# Substitutions in an antibody Fv against a DUF7660 protein

A surface that mixes oily side chains, acids and exposed backbone poses a chemical problem: a binder must cover the nonpolar parts while replacing the hydrogen bonds that the polar parts made with water. Here an antibody Fv faced such a site on a DUF7660 domain-containing protein from Actinomycetota.

Target sequence: MNMIESARRVTDRESLVEFVREMRDDLNSGDGSWENPTLERFLDALAAWCSESSAAEVVAPSWTLVAEMLGAASLYE

Starting Fv: VH: EVQLVESGGGLVQPGGSLRLSCAASGFTFSSYAMSWVRQAPGKGLEWVSVISISGYTNYADSVKGRFTISRHNSKNTLYLQMNSLRAEDTAVYYCARGLSRRAVWGQGTTVTVSS VL: DIVMTQSPSFLSASVGDRVTITCRASQGILDGFLAWYQQKPGKAPKLLIYAASRLQSGVPSRFSGSGSGTEFTLTISSLQPEDFATYYCQQLGSYGILTFGQGTKLEIK

Folding the sequences together gives this model.
């Protein structure tokens, strides 16, 4: 799946749920481009992304920003 | 110290083949995506191919069907098999580890495709 | 596919000058996947800035990056003799594709 483009289409709670389920299916297909396919690596990448990306420096994230954080965590090192 | 060392470059005729190697040391090779990036003489950087930790591969359109990226994790080695070479494939080929902040580059190996 | 376009492609400047190089993406990208590289003749590219604005370890503080969405800048606040090089922006897209700008050659005036 195109992780970043799919994340950007998320605008509400329902579309976030759909996106996260698509992420799971993409991971389970075994032929995706995930850099961080284990829970430990994914959580580490999520923390690093939120710490290092200036877009994450907000008081309250939008649904779109949450999806972008999750999508980026699959790839960010 | 993290190091990437490319080898296998040389002079080859159009239509010929070469296999590039990239020897990795100083890190857990199997834990990183690896890429090839090339640079033609006097030109900019051009992405060629990537291989993920799960073995997913992707290629620039200009090399798709002619080049094959692969890795041998127990040998800490990345490969690029180049077939049906053309003059426009003439470049320095860099091996690169990782993405974003953890990126590391080798010093490159030169491929010249000429009659 | 995302196209990264740098401006200017060529820049002539003097030691001590403030220099700004712009990178424009054909569509919005995440700032966390935007990097700047310096390359000197015969050498591999060297990472300067990652995540659009984060300074890589060992890089002088005269280098800074900013931007989001489709427009990003690299700034050198006071140009030094060792800063004459070619500069590239680079982004990471989905599917592991790296996209580079065409480069900006910075030369001594």
């Amino acid at each position: 799946m195109n992780m970043i483009e799919s994340a950007r289409r998320v605008t509400d709670r329902e579309s976030l749920v759909e996106f996260v389920r698509e992420m799971r299916d993409d991971l389970n297909s075994g032929d995706g481009s995930w850099e961080n396919p284990t829970l430990e690596r994914f959580l580490d990448a999520l923390a690093a992304w939120c710490s290092e990306s200036s877009a994450a420096e907000v008081v309250a994230p939008s649904w779109t920003l949450v999806a972008e954080m999750l999508g980026a965590a699959s790839l960010y090192e | 110290e993290v190091q990437l060392v490319e080898s296998g470059g040389g002079l080859v005729q159009p239509g010929g083949s070469l296999r590039l190697s990239c020897a990795a040391s100083g890190f857990t090779f199997s834990s990183y995506a690896m890429s090839w990036v090339r640079q033609a003489p006097g030109k900019g950087l051009e992405w060629v191919s990537v291989i993920s930790i799960s073995g997913y591969t992707n290629y620039a359109d200009s090399v798709k069907g002619r080049f094959t990226i692969s890795r041998h994790n127990s040998k800490n080695t990345l490969y690029l098999q180049m077939n049906s070479l053309r003059a426009e494939d003439t470049a320095v080929y860099y091996c690169a580890r990782g993405l974003s902040r953890r990126a590391v580059w080798g010093q490159g190996t030169t491929v010249t495709v000429s009659s | 596919d995302i196209v990264m376009t740098q401006s200017p492609s060529f820049l002539s400047a003097s030691v001590g000058d403030r220099v700004t190089i712009t990178c424009r993406a054909s569509q919005g990208i995440l700032d966390g996947f935007l990097a700047w590289y310096q390359q000197k003749p015969g050498k591999a590219p060297k990472l300067l800035i990652y995540a659009a604005s984060r300074l890589q370890s060992g890089v002088p503080s005269r280098f800074s990056g900013s931007g989001s969405g489709t427009e990003f800048t690299l700034t050198i606040s006071s140009l030094q003799p060792e800063d004459f090089a070619t500069y590239y922006c680079q982004q990471l897209g989905s599917y592991g594709i790296l996209t580079f700008g065409q480069g900006t050659k910075l030369e001594i005036k």

Every structure and outcome below reflects a computed prediction of the interface, not a laboratory measurement.

The prefixes H: and L: mark the binder's heavy and light chains, and unprefixed residues belong to the target. Numbering is sequential along each chain, not by an antibody scheme. Each step was made on, and compared with, the best design so far, called the parent sequence.

## Step 1: H:I53S

The binder was modified through H:I53S, and its predicted affinity rose. In CDR-H2, isoleucine had rested against P37, whereas the smaller serine only grazed E35 and R41. Elsewhere, L:S53 replaced L:D31 in a hydrogen bond to S54, and L:S94 lost its bond to the M3 backbone. These mixed changes did not clearly explain the gain. The substitution was carried forward.

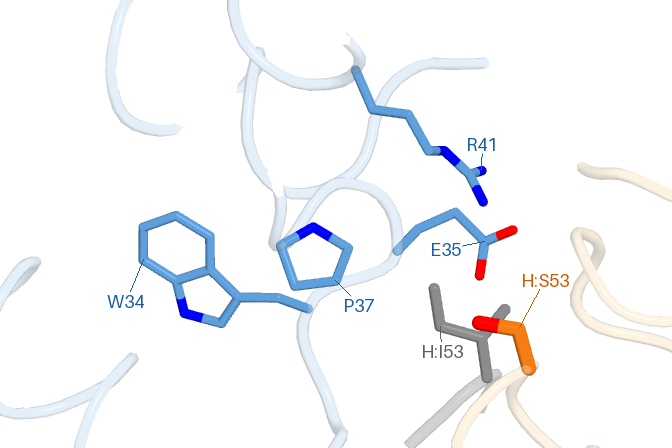
H:I53S beside target W34, E35, P37 and R41, with the old side chain gray, the new one orange and target residues blue. These views use one predicted model apiece and draw its polar contacts as dashes; only those that persist from model to model count as bonds in the text.

## Step 2: L:G96N

L:G96N was flagged by the prediction as probably tighter than the parent sequence. This CDR-L3 glycine had made no lasting contact, but asparagine hydrogen-bonded to the S33 backbone. The added polar link plausibly outweighed the loss of L:Y50 packing against E52 and of the bond from L:Y95 to the M1 backbone. Asparagine was kept.

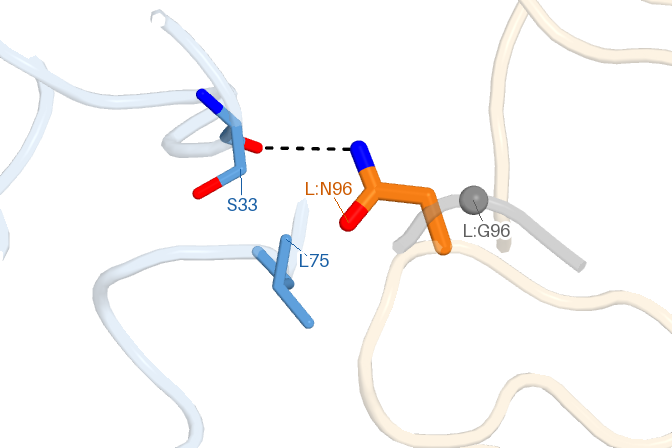
L:G96N with target S33 and L75.

## Step 3: L:D31Q and L:L92Y

With L:D31Q and L:L92Y engineered in, the target was predicted to find the binder a far looser partner. In CDR-L1, glutamine preserved aspartate's hydrogen bonds to S54 and A55 but not to S53. Position L:92 in CDR-L3 only brushed the target with either residue. L:Y95 gained packing against L75, but H:S100 lost its contacts with Y76 and E77, and L:L30 its contact with W49. Neither substitution could be blamed alone, and both were dropped.

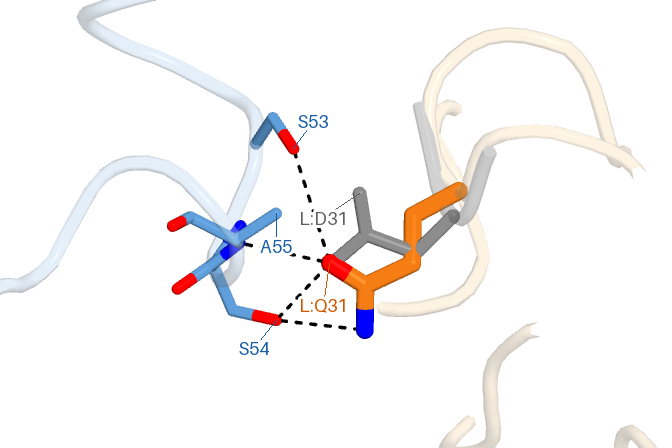
L:D31Q with target S53, S54 and A55.

## Step 4: H:S100A

Carrying H:S100A, the modelled complex appeared about as stable as that of the parent sequence. Alanine in CDR-H3 still lay against Y76, although serine's hydrogen bond to the E77 backbone was gone. That bond seemed to add little, perhaps because water could bond about as well. The parent sequence retained serine.

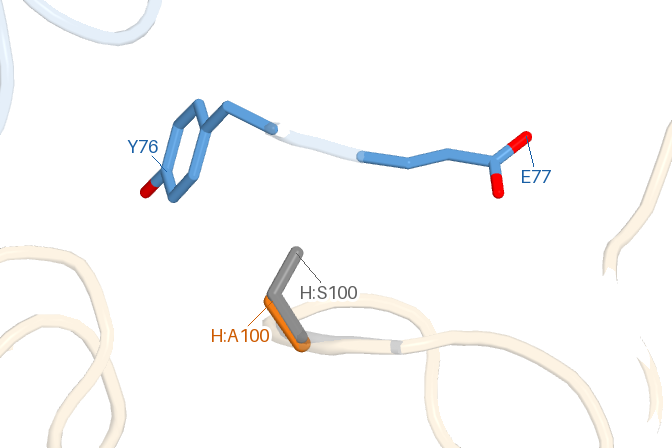
H:S100A with target Y76 and E77.

## Step 5: H:Y56F

When H:Y56F was put into the binder, predicted affinity held roughly level. Both rings lay along D31, G32 and S33 from CDR-H2. Phenylalanine is tyrosine without its hydroxyl, so that group appeared dispensable here. With no gain, tyrosine stayed.

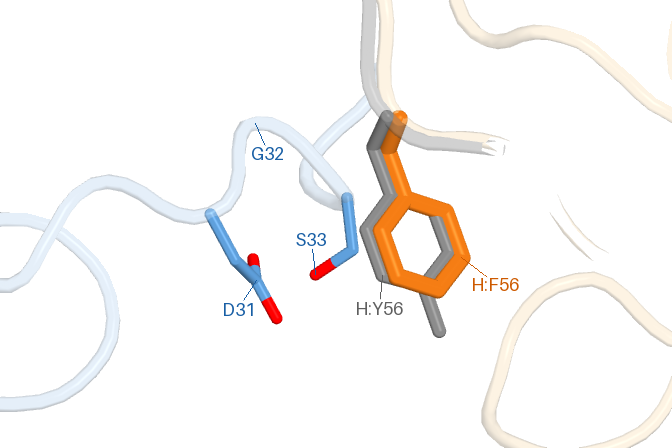
H:Y56F with target D31, G32 and S33.

## Step 6: H:G98H and L:G28V

The binder was altered through H:G98H and L:G28V, and its computed affinity fell. In CDR-H3, glycine had skimmed E77, while histidine found no steady partner. In CDR-L1, valine packed against R8 in place of glycine's backbone hydrogen bond. The bonds from H:S100 to E77 and L:N96 to S33 disappeared, as did H:R101 packing against Y76. Replacing either glycine may have reshaped a loop, but their effects were not separated. Neither change was kept.

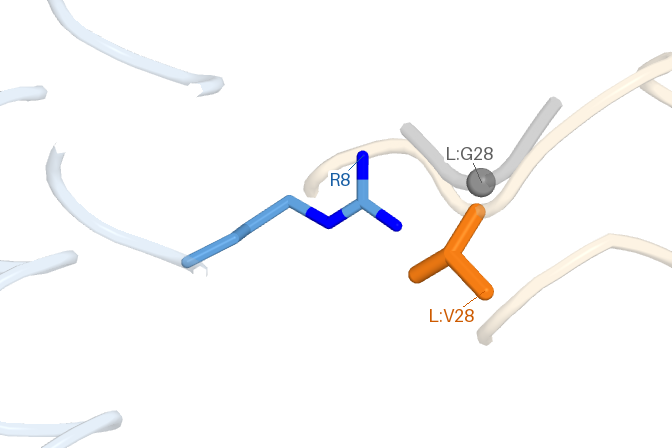
L:G28V with target R8.

## Step 7: L:N96K

The prediction flagged L:N96K as probably looser than the parent sequence. Lysine maintained the bond to the S33 backbone and added a salt bridge with E35, but nearby L:S94 lost its packing against N2 and its bond to the I4 backbone. Accommodating the long side chain may have cost CDR-L3 more than the charge pair returned. Asparagine remained.

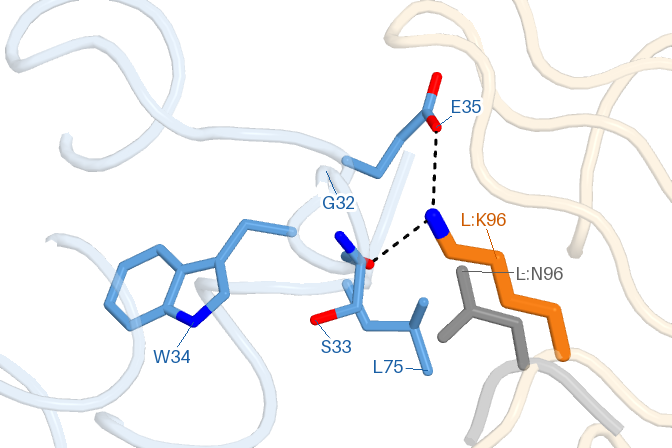
L:N96K with target G32, S33, W34, E35 and L75.

## Step 8: H:R102I

Once H:R102I was engineered in, the binder was expected to be a much looser partner. The CDR-H3 arginine had leaned on E77, whereas isoleucine made no persistent contact. Neighbouring H:R101 stopped packing against E52 and Y76, and H:S52 lost its bond to the G32 backbone. A long, positive side chain probably suited this acidic region and helped position its neighbour. Arginine was retained.

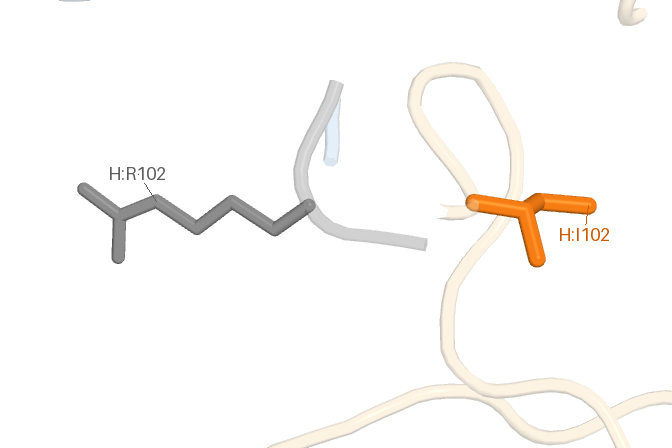
H:R102I, with the old binder laid onto the new pose and no target residue close enough to draw.

## Step 9: H:R101V and L:S94R

With H:R101V and L:S94R, the modelled complex appeared less stable than that of the parent sequence. Valine gave up arginine's salt bridge with E52, its bond to the E77 backbone and its packing against E52, Y76 and E77. In CDR-L3, serine had bonded to N2 and the I4 backbone, but arginine merely skirted N2 and E5.

Among other shifts, H:S100 lost its contacts and H:R102 left E77 to pair with E52. That replacement salt bridge apparently could not offset the losses, and either substitution could have been responsible. Both were discarded.

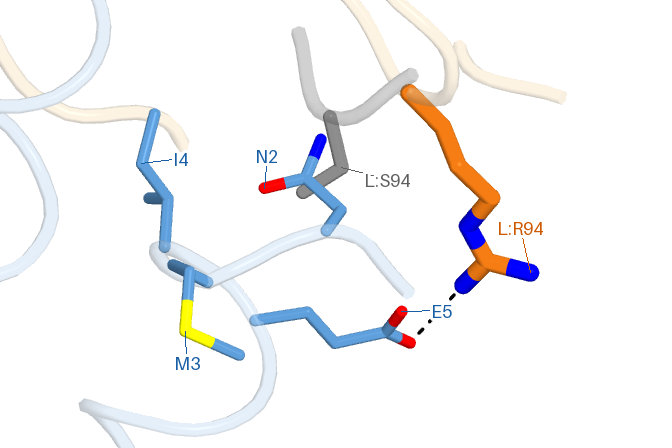
L:S94R with target N2, M3, I4 and E5.

## Step 10: L:D31L

When L:D31L went into the binder, predicted affinity fell. Aspartate had hydrogen-bonded to S53, S54 and the backbone of S54 and A55. Leucine could only rest against S54 and A55, and L:F33 also lost its packing against W49. This stretch of hydroxyls and backbone seemed to prefer a polar partner, and aspartate stayed.

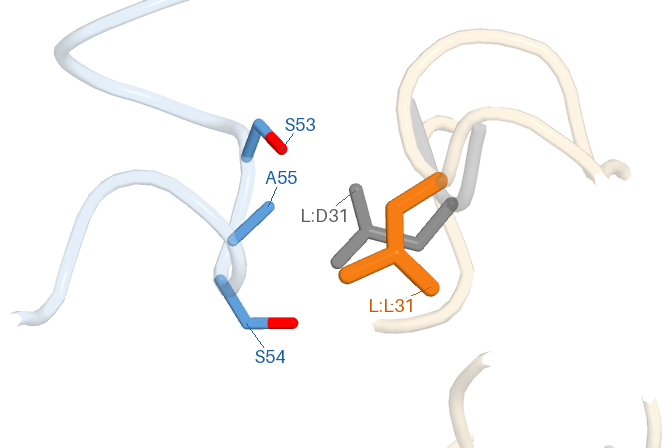
L:D31L with target S53, S54 and A55.

## Step 11: L:D31E

The binder was modified through L:D31E, and its predicted affinity held about steady. Glutamate still bonded to S53, S54 and the A55 backbone. It added packing against A55, while the S54 backbone bond and the contact of L:A51 with E52 lapsed. The carboxylate appeared to matter more than its exact reach. The parent sequence was unchanged.

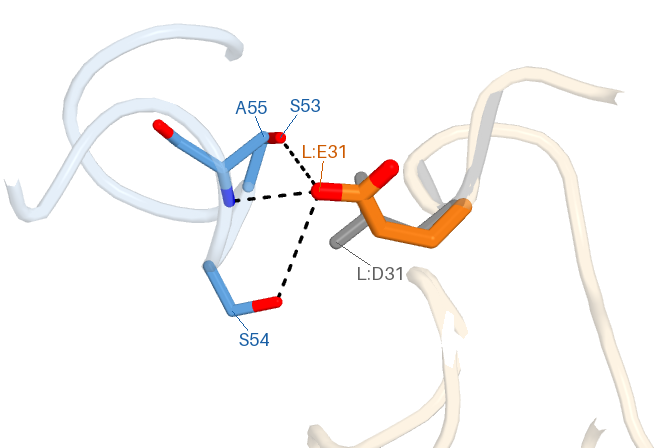
L:D31E with target S53, S54 and A55.

## Step 12: H:S53I and L:G28P

Together, H:S53I and L:G28P were flagged as probably tighter than the parent sequence in the prediction. Serine had only lightly touched W34, E35 and R41. The restored isoleucine packed against P37 and now also E35, to which its backbone hydrogen-bonded. Proline lost glycine's backbone bond to R8 and scarcely met that residue, although its ring may have steadied CDR-L1.

Removing this same isoleucine had helped in step 1, so its value may have depended on the surrounding sequence, or proline may have supplied the gain. Both substitutions were carried forward.

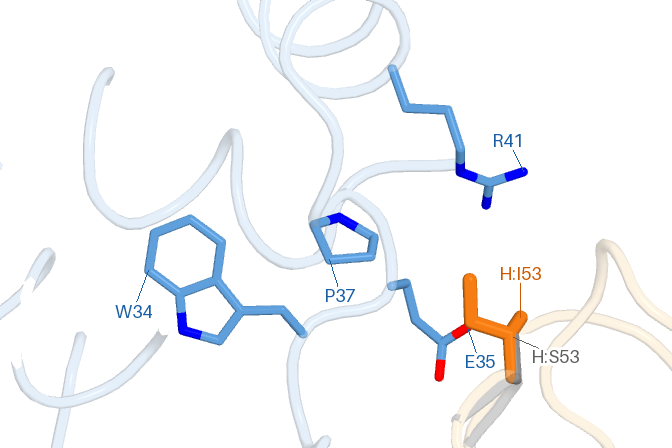
H:S53I with target W34, E35, P37 and R41.

## Step 13: L:R54Y

With L:R54Y engineered in, the target was predicted to find the binder a far looser partner. Tyrosine in CDR-L2 preserved the bond to the S51 backbone and packing against E52, but lacked arginine's salt bridge with E57 and bond to the E52 backbone. Nearby, L:S53 lost its bond to S54, and L:D31 traded a bond to the A55 backbone for one to S54. Positive charge near these glutamates was probably important. Arginine stayed.

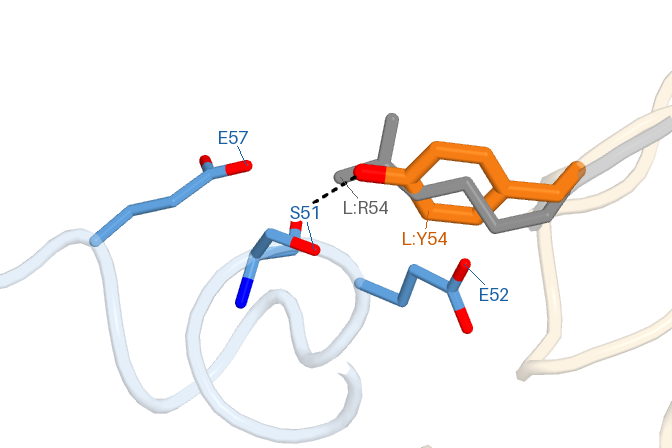
L:R54Y with target S51, E52 and E57.

## Step 14: L:L30E

Carrying L:L30E, the modelled complex appeared far less stable than that of the parent sequence. The CDR-L1 leucine had nestled against I4, W49 and E68. The variant could not be placed reliably, so its contacts were unknown. A reasonable inference was that glutamate would be costly to bury beside nonpolar residues and would repel E68. Leucine was retained.

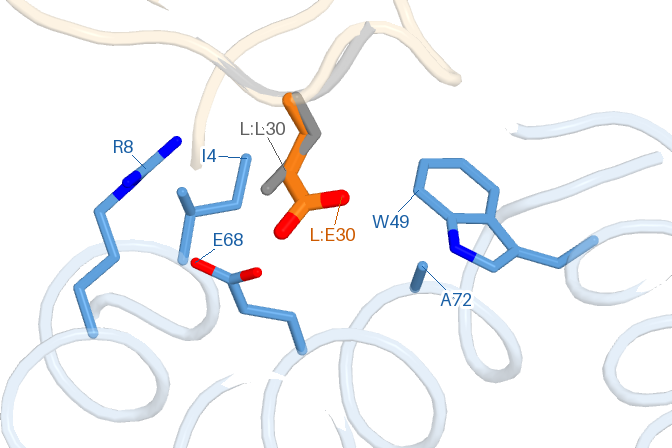
L:L30E, with the variant laid onto the earlier design's pose, beside target I4, R8, W49, E68 and A72.

## Step 15: H:Y56N

When H:Y56N was put into the binder, predicted affinity fell sharply. Asparagine bonded to the backbone of G30 and G32, but packed only against D31, where tyrosine had spanned D31 to S33. H:A33 lost its packing against E35, and the bonds from H:S52 to G32 and H:I53 to E35 broke, although L:D31 and L:Y95 gained bonds. Since phenylalanine had been tolerated, the broad ring was probably what this loop needed. Tyrosine remained.

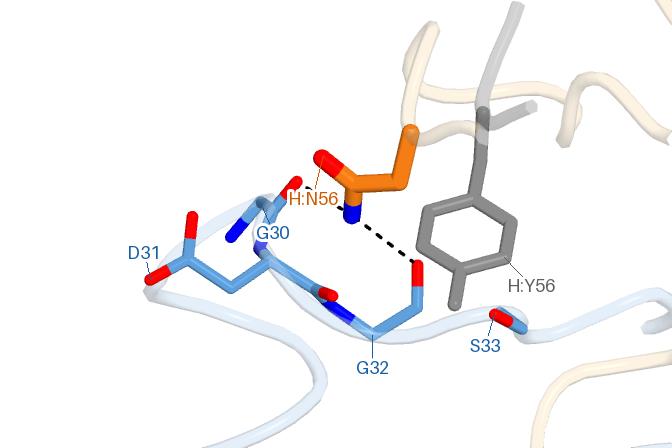
H:Y56N with target G30, D31, G32 and S33.

## The final design

The best design came from step 12. It was predicted to bind far better than the start, with a confidently modelled interface. Because H:53 had returned to isoleucine, its only net substitutions were L:G28P and L:G96N.

Final Fv: VH: EVQLVESGGGLVQPGGSLRLSCAASGFTFSSYAMSWVRQAPGKGLEWVSVISISGYTNYADSVKGRFTISRHNSKNTLYLQMNSLRAEDTAVYYCARGLSRRAVWGQGTTVTVSS VL: DIVMTQSPSFLSASVGDRVTITCRASQPILDGFLAWYQQKPGKAPKLLIYAASRLQSGVPSRFSGSGSGTEFTLTISSLQPEDFATYYCQQLGSYNILTFGQGTKLEIK

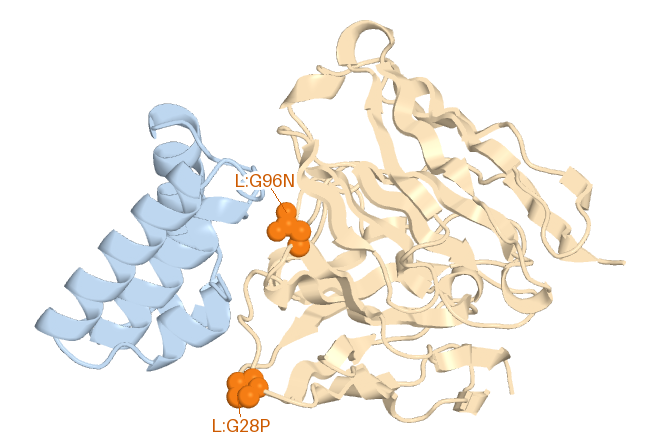
The whole final complex, with the target pale blue, the binder pale orange and side chains that differ from the start as orange spheres.

## What this target wanted from a binder

The predictions favored nonpolar cover for the patch around I4 and W49, supplied by L:L30 and by L:F33, which was never varied. They favored an aromatic ring at H:56 against the D31 to S33 loop. Toward the acidic E52, E57 and E77, they favored arginine at L:54 and H:102, and probably at H:101, which was changed only in a pair.

At the polar contacts, they favored a carboxylate at L:31, either aspartate or glutamate, and asparagine over glycine or lysine at L:96. Serine at L:94, and proline at L:28 alongside isoleucine at H:53, had support only from paired substitutions. The hydroxyls of H:Y56 and H:S100 appeared optional.

The predictions argued against putting an acid into the nonpolar patch, removing the arginines that faced acids, or making L:31 oily. They also disfavored adding a salt bridge or hydrogen bond at the expense of established packing.